# Mutations in a nanobody directed at DNA polymerase V

The target is DNA polymerase V from an unclassified Loktanella, possibly a single domain of it.

Target sequence: MPVYQIDAPVLGEGHVVTLPILRASAGFPSPAGDDLEDEIDPIAWVVRHPASTFWWRVEGDCLWDVGIRDGDIIAVDRAGKRRLGRAVLAVVEGAVTAKILRKRDGKYFLAPANSREPFPDIELTEDSEIWGVIAGIVRRYDLA

Starting nanobody, numbered sequentially: EVQLVESGGGLVQAGGSLRLSCVASGITIENDYMAWYRQPPGNERDWVATIKGGKTWYADSVKGRFTVSRDNAKNTLYLQMNSLEPEDTATYYCWDLDKQIWGQGTLVTVSS

Here is the predicted structure of the unmutated complex.
Amino acid sequence: MPVYQIDAPVLGEGHVVTLPILRASAGFPSPAGDDLEDEIDPIAWVVRHPASTFWWRVEGDCLWDVGIRDGDIIAVDRAGKRRLGRAVLAVVEGAVTAKILRKRDGKYFLAPANSREPFPDIELTEDSEIWGVIAGIVRRYDLA
Amino acid sequence: EVQLVESGGGLVQAGGSLRLSCVASGITIENDYMAWYRQPPGNERDWVATIKGGKTWYADSVKGRFTVSRDNAKNTLYLQMNSLEPEDTATYYCWDLDKQIWGQGTLVTVSS
Repeated sequence: MPVYQIDAPVLGEGHVVTLPILRASAGFPSPAGDDLEDEIDPIAWVVRHPASTFWWRVEGDCLWDVGIRDGDIIAVDRAGKRRLGRAVLAVVEGAVTAKILRKRDGKYFLAPANSREPFPDIELTEDSEIWGVIAGIVRRYDLA
Repeated sequence: EVQLVESGGGLVQAGGSLRLSCVASGITIENDYMAWYRQPPGNERDWVATIKGGKTWYADSVKGRFTVSRDNAKNTLYLQMNSLEPEDTATYYCWDLDKQIWGQGTLVTVSS
């Protein structure tokens, strides 16, 4: 089971960019081309509740199927609603892990999402706690 | 100012013991998940131990040898490290999970 190693958030000064919205699906470009939003900070766009949101670095691939990869930086909202199907950050037996919140037979579980390798479900108990809800990711690709 | 400051690191021979301290200022750690991590030279940071309330948890590699504890009156987290091995050589960091504050670390070197 991958163990997430989570660094403290890197707090930077906000910066604002003009972000054109490119609407593309299956090779179809956006029809109008003029759906530009004035001055958007991409970090603020991801973070709905700054006071309750913290950044974590992902280590491992247990959420591969939902698009979260080793090395990603994720925004975790401590005040986020714990809805079924959401990716959450939880403390289980003292260790931090990222999983999908599921319900089965009246009980809540923390489930992996990696069809490439198996991971066990973890039943939520009194010794586990959902720390927050994953609100978004930032990923840098290697360009070399 | 808000900070966590670790101390108690140093050079020790294999089989020896050290006690690390982490003093918190500007925050109260009593009800928080508090943890120790370590970063061996040239490697990534590894989880060591966590404490919350009266409960403690340990990585398999240190279970039985290390003990995490907390003195709420002194706002201080401790790590008692016994039966030290060269593989325990690392910079040890204290971490408040709930407030996302790291200390600056204290170096432990275990010689054979």

All structures and effects described here are computational predictions, not measurements.

## Tyr33 to Trp

Binder Tyr33, in CDR1, rests against target Val91 and Glu129 and hydrogen-bonds to the latter. Tryptophan here is predicted to strengthen binding and is carried forward. The contacts are unchanged, so the larger ring may simply cover the patch better while still donating a hydrogen bond.

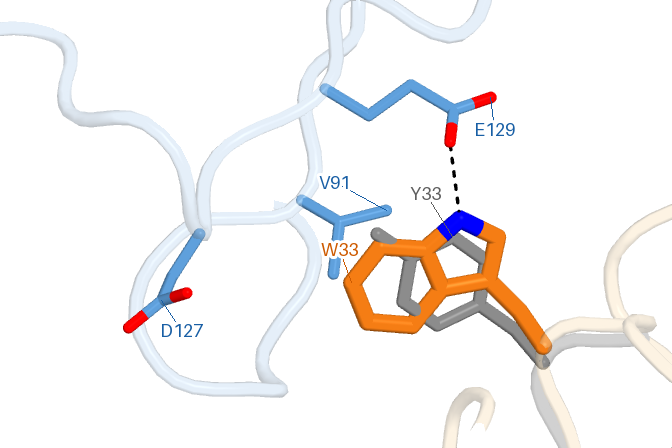
Tyr33 to Trp near Val91, Asp127 and Glu129, with the old side chain gray, the new one orange and target residues blue. In every panel, a dashed line is a polar contact in that particular model; some don't hold up in repeat predictions, and the text doesn't count them.

## Leu97 to Ile

In CDR3, binder Leu97 touches target Trp56 and Trp131. The isoleucine mutant scores below the running best and is dropped. Ile97 reaches only Trp131, and binder Trp47 loses target Ala95. Branching nearer the backbone may fit less well in this setting.

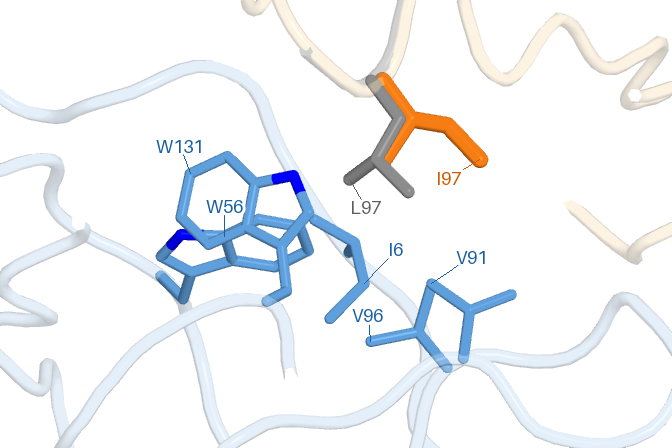
Leu97 to Ile beside target Trp56 and Trp131.

## Trp95 to Phe, Leu97 to Phe and Asp98 to Tyr

Binder Trp95 contacts target Trp56 and Val96, beside Leu97 on the two tryptophans. Asp98 binds target Arg78 through a salt bridge and a backbone hydrogen bond, but lies near the like-charged Glu129. Together these mutations are predicted to impair binding severely. No reliable binding arrangement emerges; three new rings may crowd CDR3.

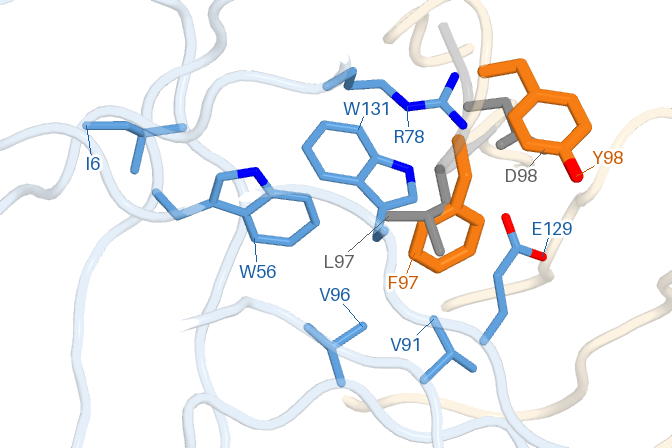
Leu97 to Phe and Asp98 to Tyr near target Trp56, Arg78 and Trp131.

## Asp98 to Leu

Here only binder Asp98, the partner of target Arg78, changes. The modelled interaction gets much weaker, and the nanobody cannot be placed with confidence. A hydrophobic side chain probably sits poorly between the target's charged Arg78 and Glu129.

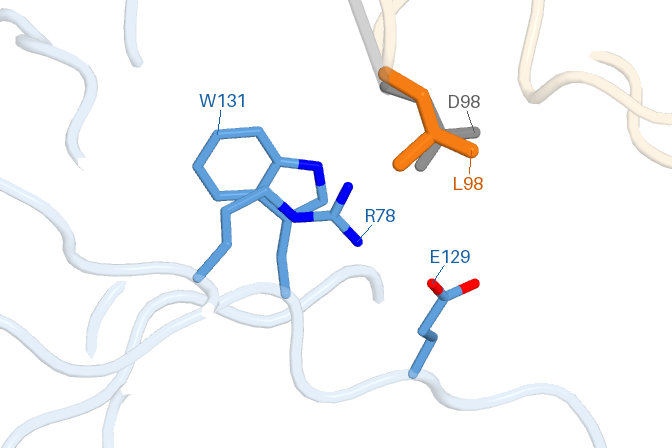
Asp98 to Leu near target Arg78, Glu129 and Trp131.

## Thr50 to Ile

Binder Thr50, in CDR2, lies against target Gly94 and hydrogen-bonds to its backbone. Isoleucine is predicted to weaken binding greatly, leaving the complex poorly defined. The likely cause is the lost hydroxyl, added bulk against the target's loop, or both.

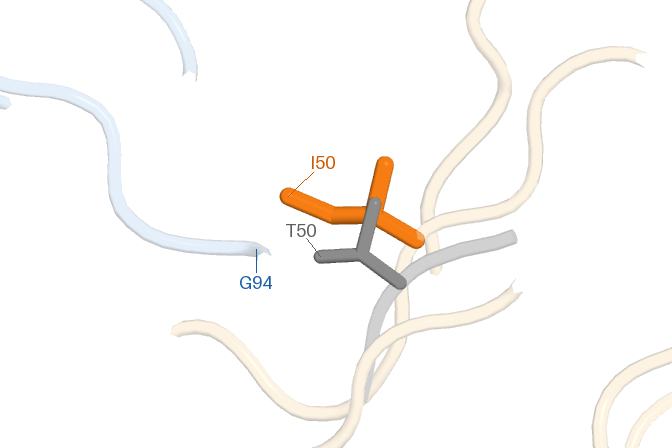
Thr50 to Ile beside target Gly94.

## Trp33 to Lys, Thr50 to Lys and Leu97 to Tyr

These binder residues meet target Val91 and Glu129, Gly94, and the tryptophan pair, respectively. The mutant scores far below the running best. Its placement is uncertain, and with three contact sites altered, no one mutation can be blamed.

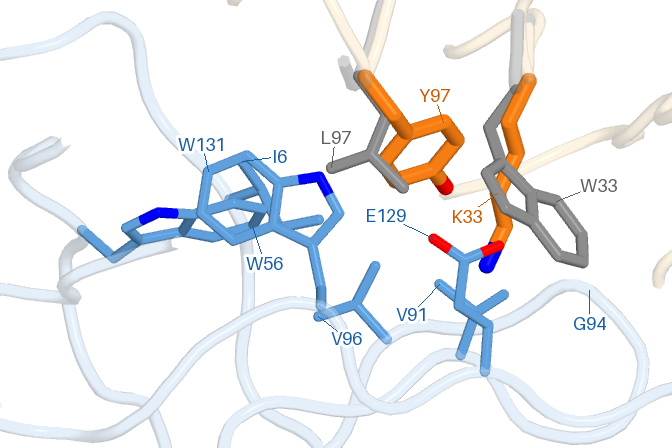
Trp33 to Lys and Leu97 to Tyr, overlaid on the earlier pose, near target Trp56, Val91, Glu129 and Trp131.

## Trp95 to Ile, Leu97 to Pro and Asp98 to Tyr

The original binder residues link CDR3 to target Trp56, Val96, Trp131 and Arg78. Replacing all three is predicted to impair binding sharply, and no dependable complex results. Proline could distort the loop, and tyrosine puts bulk into a charged site.

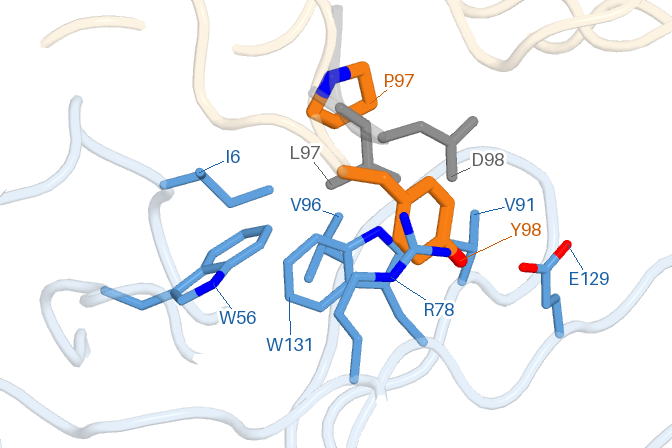
Asp98 to Tyr and Leu97 to Pro, overlaid on the earlier pose, near target Trp56, Arg78 and Trp131.

## Met34 to Ile, Asp98 to Ser and Gln100 to Tyr

Binder Met34 has no stable target contact, Asp98 pairs with target Arg78, and Gln100 touches Phe54 and Trp131. The modelled interaction gets stronger, making this mutant the running best.

Tyr100 spreads across target Gln5, Pro9, Phe54, Trp56 and Trp131 and hydrogen-bonds to the Trp55 backbone, as suits an aromatic ring with a polar tip. Ser98 gives up the salt bridge but keeps the backbone bond to Arg78 and removes the like charge near Glu129. Ile34 remains off the interface. Binder Trp47 gains a hydrogen bond to the target's Gly94 backbone, while Leu97 loses its packing against both tryptophans. This mutant alone cannot apportion the gain.

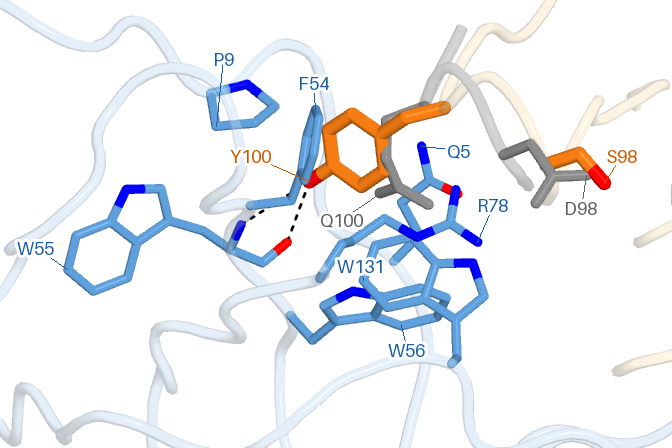
Gln100 to Tyr and Asp98 to Ser near target Phe54, Trp55, Trp56, Arg78 and Trp131.

## Leu97 to Ile, alongside Tyr100

Binder Leu97 now touches target Val96 and forms a backbone hydrogen bond with Trp131. Isoleucine is predicted to weaken binding and is not kept. Both contacts survive, the nanobody shifts, and its Trp33 gains target Asp127, none of which explains the decline.

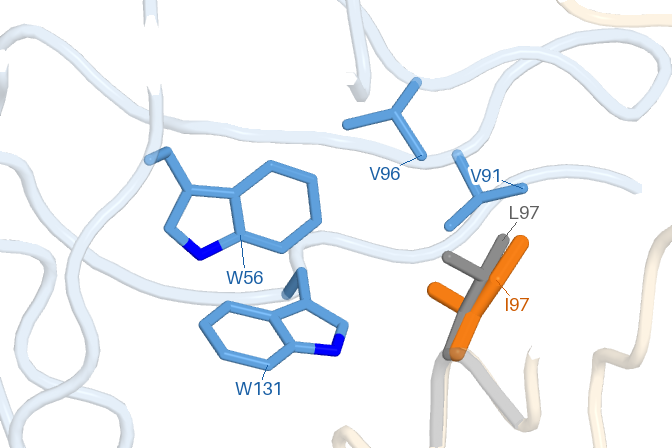
Leu97 to Ile, with the old binder overlaid on the new pose, near target Val96 and Trp131.

## Trp57 to Phe, Ser98 to Asn and Tyr100 to Gln

Binder Trp57, in CDR2, covers target Glu93, Gly94 and Asp127; Ser98 holds Arg78, and Tyr100 occupies the aromatic patch. This combination scores far below the running best. Phe57 loses Asp127, while Asn98 keeps the backbone bond. Gln100 hydrogen-bonds to target Gln5 but gives up Pro9, Trp56 and the Trp55 bond. Binder Leu97 regains both tryptophans, apparently too little to compensate.

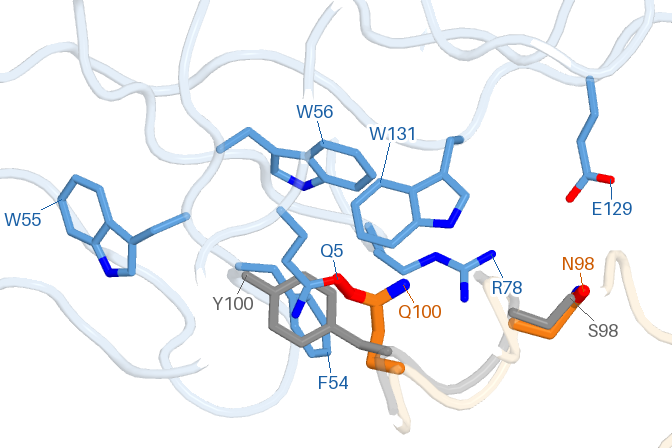
Tyr100 to Gln and Ser98 to Asn near target Gln5, Trp55, Trp56 and Arg78.

## Trp33 to Glu, Thr50 to Met and Tyr100 to Asp

These binder residues hydrogen-bond to target Glu129, Gly94 and Trp55, respectively. With all three replaced, the modelled interaction gets far weaker and the docking becomes unreliable. Plausibly, Glu33 repels Glu129, Met50 misses the hydroxyl, and Asp100 brings charge into an aromatic site.

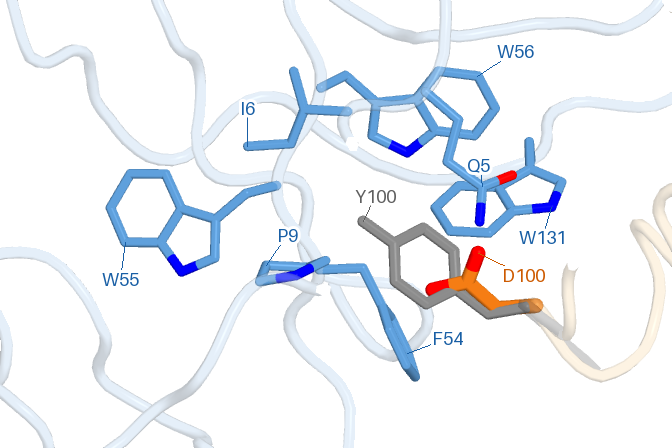
Tyr100 to Asp, overlaid on the earlier pose, near target Phe54, Trp56 and Trp131.

## Trp95 to Thr, Leu97 to Ile and Lys99 to Arg

In the running best, binder Trp95 touches target Gln5, Leu97 meets Val96 and Trp131, and Lys99 grazes Arg78. These mutations are predicted to improve binding and are carried forward together.

Thr95 and Ile97 keep their predecessors' contacts, and Arg99 makes no lasting one. Binder Trp102 loses target Ala8, and binder Asp46 comes near the like-charged Glu59. The contacts do not explain the gain. Since Ile97 alone scored lower, the benefit probably depends on the other mutations or on the combination.

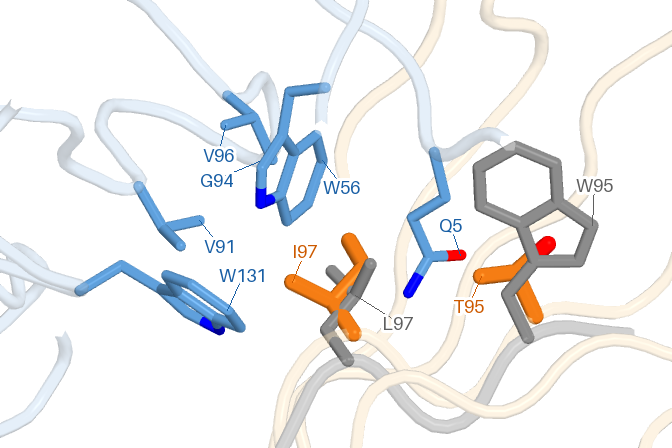
Leu97 to Ile and Trp95 to Thr near target Gln5, Val96 and Trp131.

## Thr95 to Trp, Ser98 to Asp and Tyr100 to Gln

Binder Thr95 contacts target Gln5, and Ser98 holds Arg78. Tyr100 now hydrogen-bonds to the backbones of both Ile6 and Trp55. Restoring the starting residues is predicted to weaken binding greatly. The nanobody moves, its Trp95 meets target Trp56, and Asp98 recovers the salt bridge and bonds to Trp131. Gln100, however, touches only Phe54 and Trp56, and losing the tyrosine's network probably outweighs the gains.

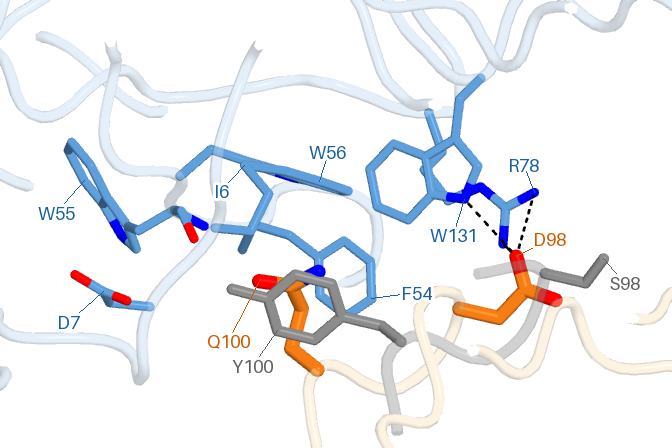
Tyr100 to Gln and Ser98 to Asp near target Ile6, Trp55, Trp56 and Arg78.

## Asp96 to Tyr, Tyr100 to Trp and Ile101 to Leu

Binder Asp96 and Ile101 only brush target Gln5, whereas Tyr100 is extensively engaged. The mutant scores far below the running best and yields no trustworthy complex. Tryptophan may be unable to reproduce tyrosine's hydrogen bonds, though the other mutations could also be responsible.

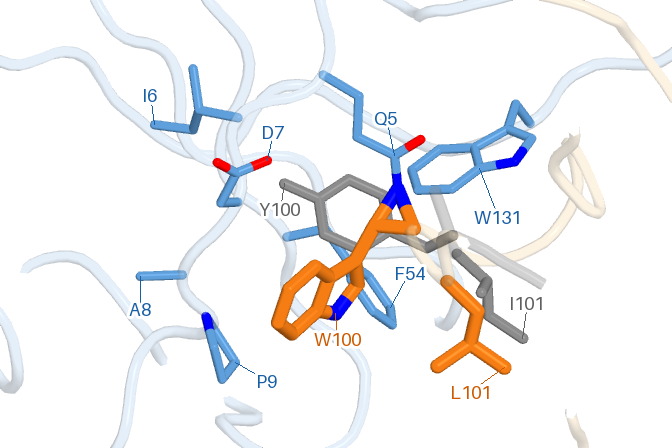
Tyr100 to Trp and Ile101 to Leu near target Gln5, Ile6, Phe54 and Trp131.

## Lys55 to Leu

Binder Lys55, in CDR2, forms a salt bridge with target Asp127. Leucine is predicted to impair binding severely. It scarcely reaches Asp127, and the nanobody shifts: its Tyr100 and Trp102 lose target Gln5, and the bond to Ile6 disappears. The charge pair thus seems to help position the whole binder.

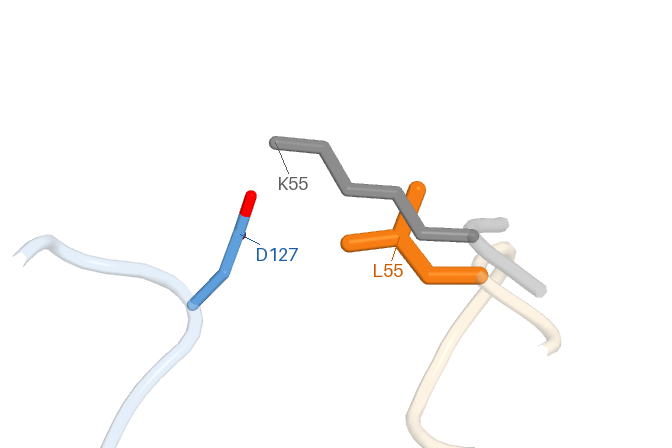
Lys55 to Leu beside target Asp127.

## Tyr100 to Gln

Binder Tyr100 contacts target Gln5, Phe54, Trp55, Trp56 and Trp131 and makes two hydrogen bonds to the target's backbone. With glutamine, the modelled interaction gets much weaker. Gln100 keeps Phe54, Trp56 and Trp131 but neither bond, and binder Trp102 loses target Asp7. This single mutation isolates the tyrosine's importance, which likely comes from its ring and hydroxyl together.

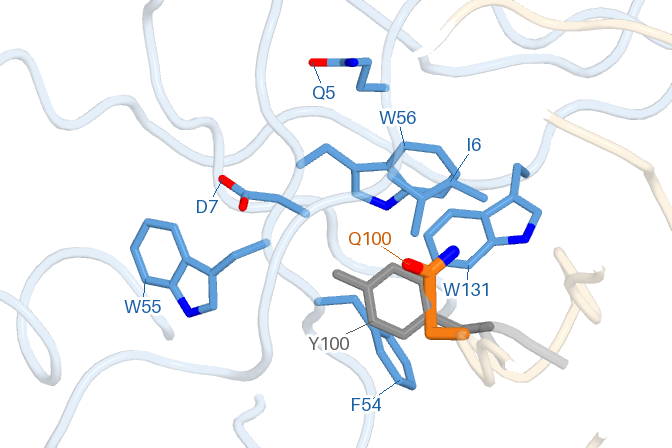
Tyr100 to Gln near target Ile6, Phe54, Trp55, Trp56 and Trp131.

## The final design and the target's preferences

The best design overall carries Tyr33 to Trp, Met34 to Ile, Trp95 to Thr, Leu97 to Ile, Asp98 to Ser, Lys99 to Arg and Gln100 to Tyr. It scores far above the starting nanobody, though its predicted interface is only moderately confident.

Final sequence: EVQLVESGGGLVQAGGSLRLSCVASGITIENDWIAWYRQPPGNERDWVATIKGGKTWYADSVKGRFTVSRDNAKNTLYLQMNSLEPEDTATYYCTDISRYIWGQGTLVTVSS

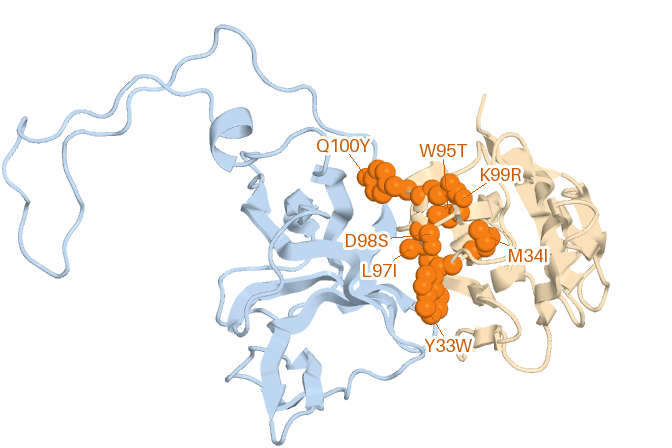
The final complex, with the target pale blue, the binder pale orange and side chains that differ from the start as orange spheres.

The predictions favor tyrosine at binder position 100, where it meets the target's aromatic patch and exposed backbone, and tryptophan at 33, over target Val91 and Glu129. They also favor the small hydroxyl side chain of binder Thr50 at target Gly94 and a positive charge at 55 opposite Asp127. Position 98 appears to suit a small polar residue and needs no salt bridge to Arg78. Position 97 takes an aliphatic side chain, with isoleucine favored only in company with Thr95 and Arg99. Binder Trp47, Trp57 and Trp102 add contacts that were not tested individually.

The predictions argue against hydrophobic replacements at 50, 55 and 98, against giving up Tyr100 and, less certainly, against charge at 33 or several new rings in CDR3.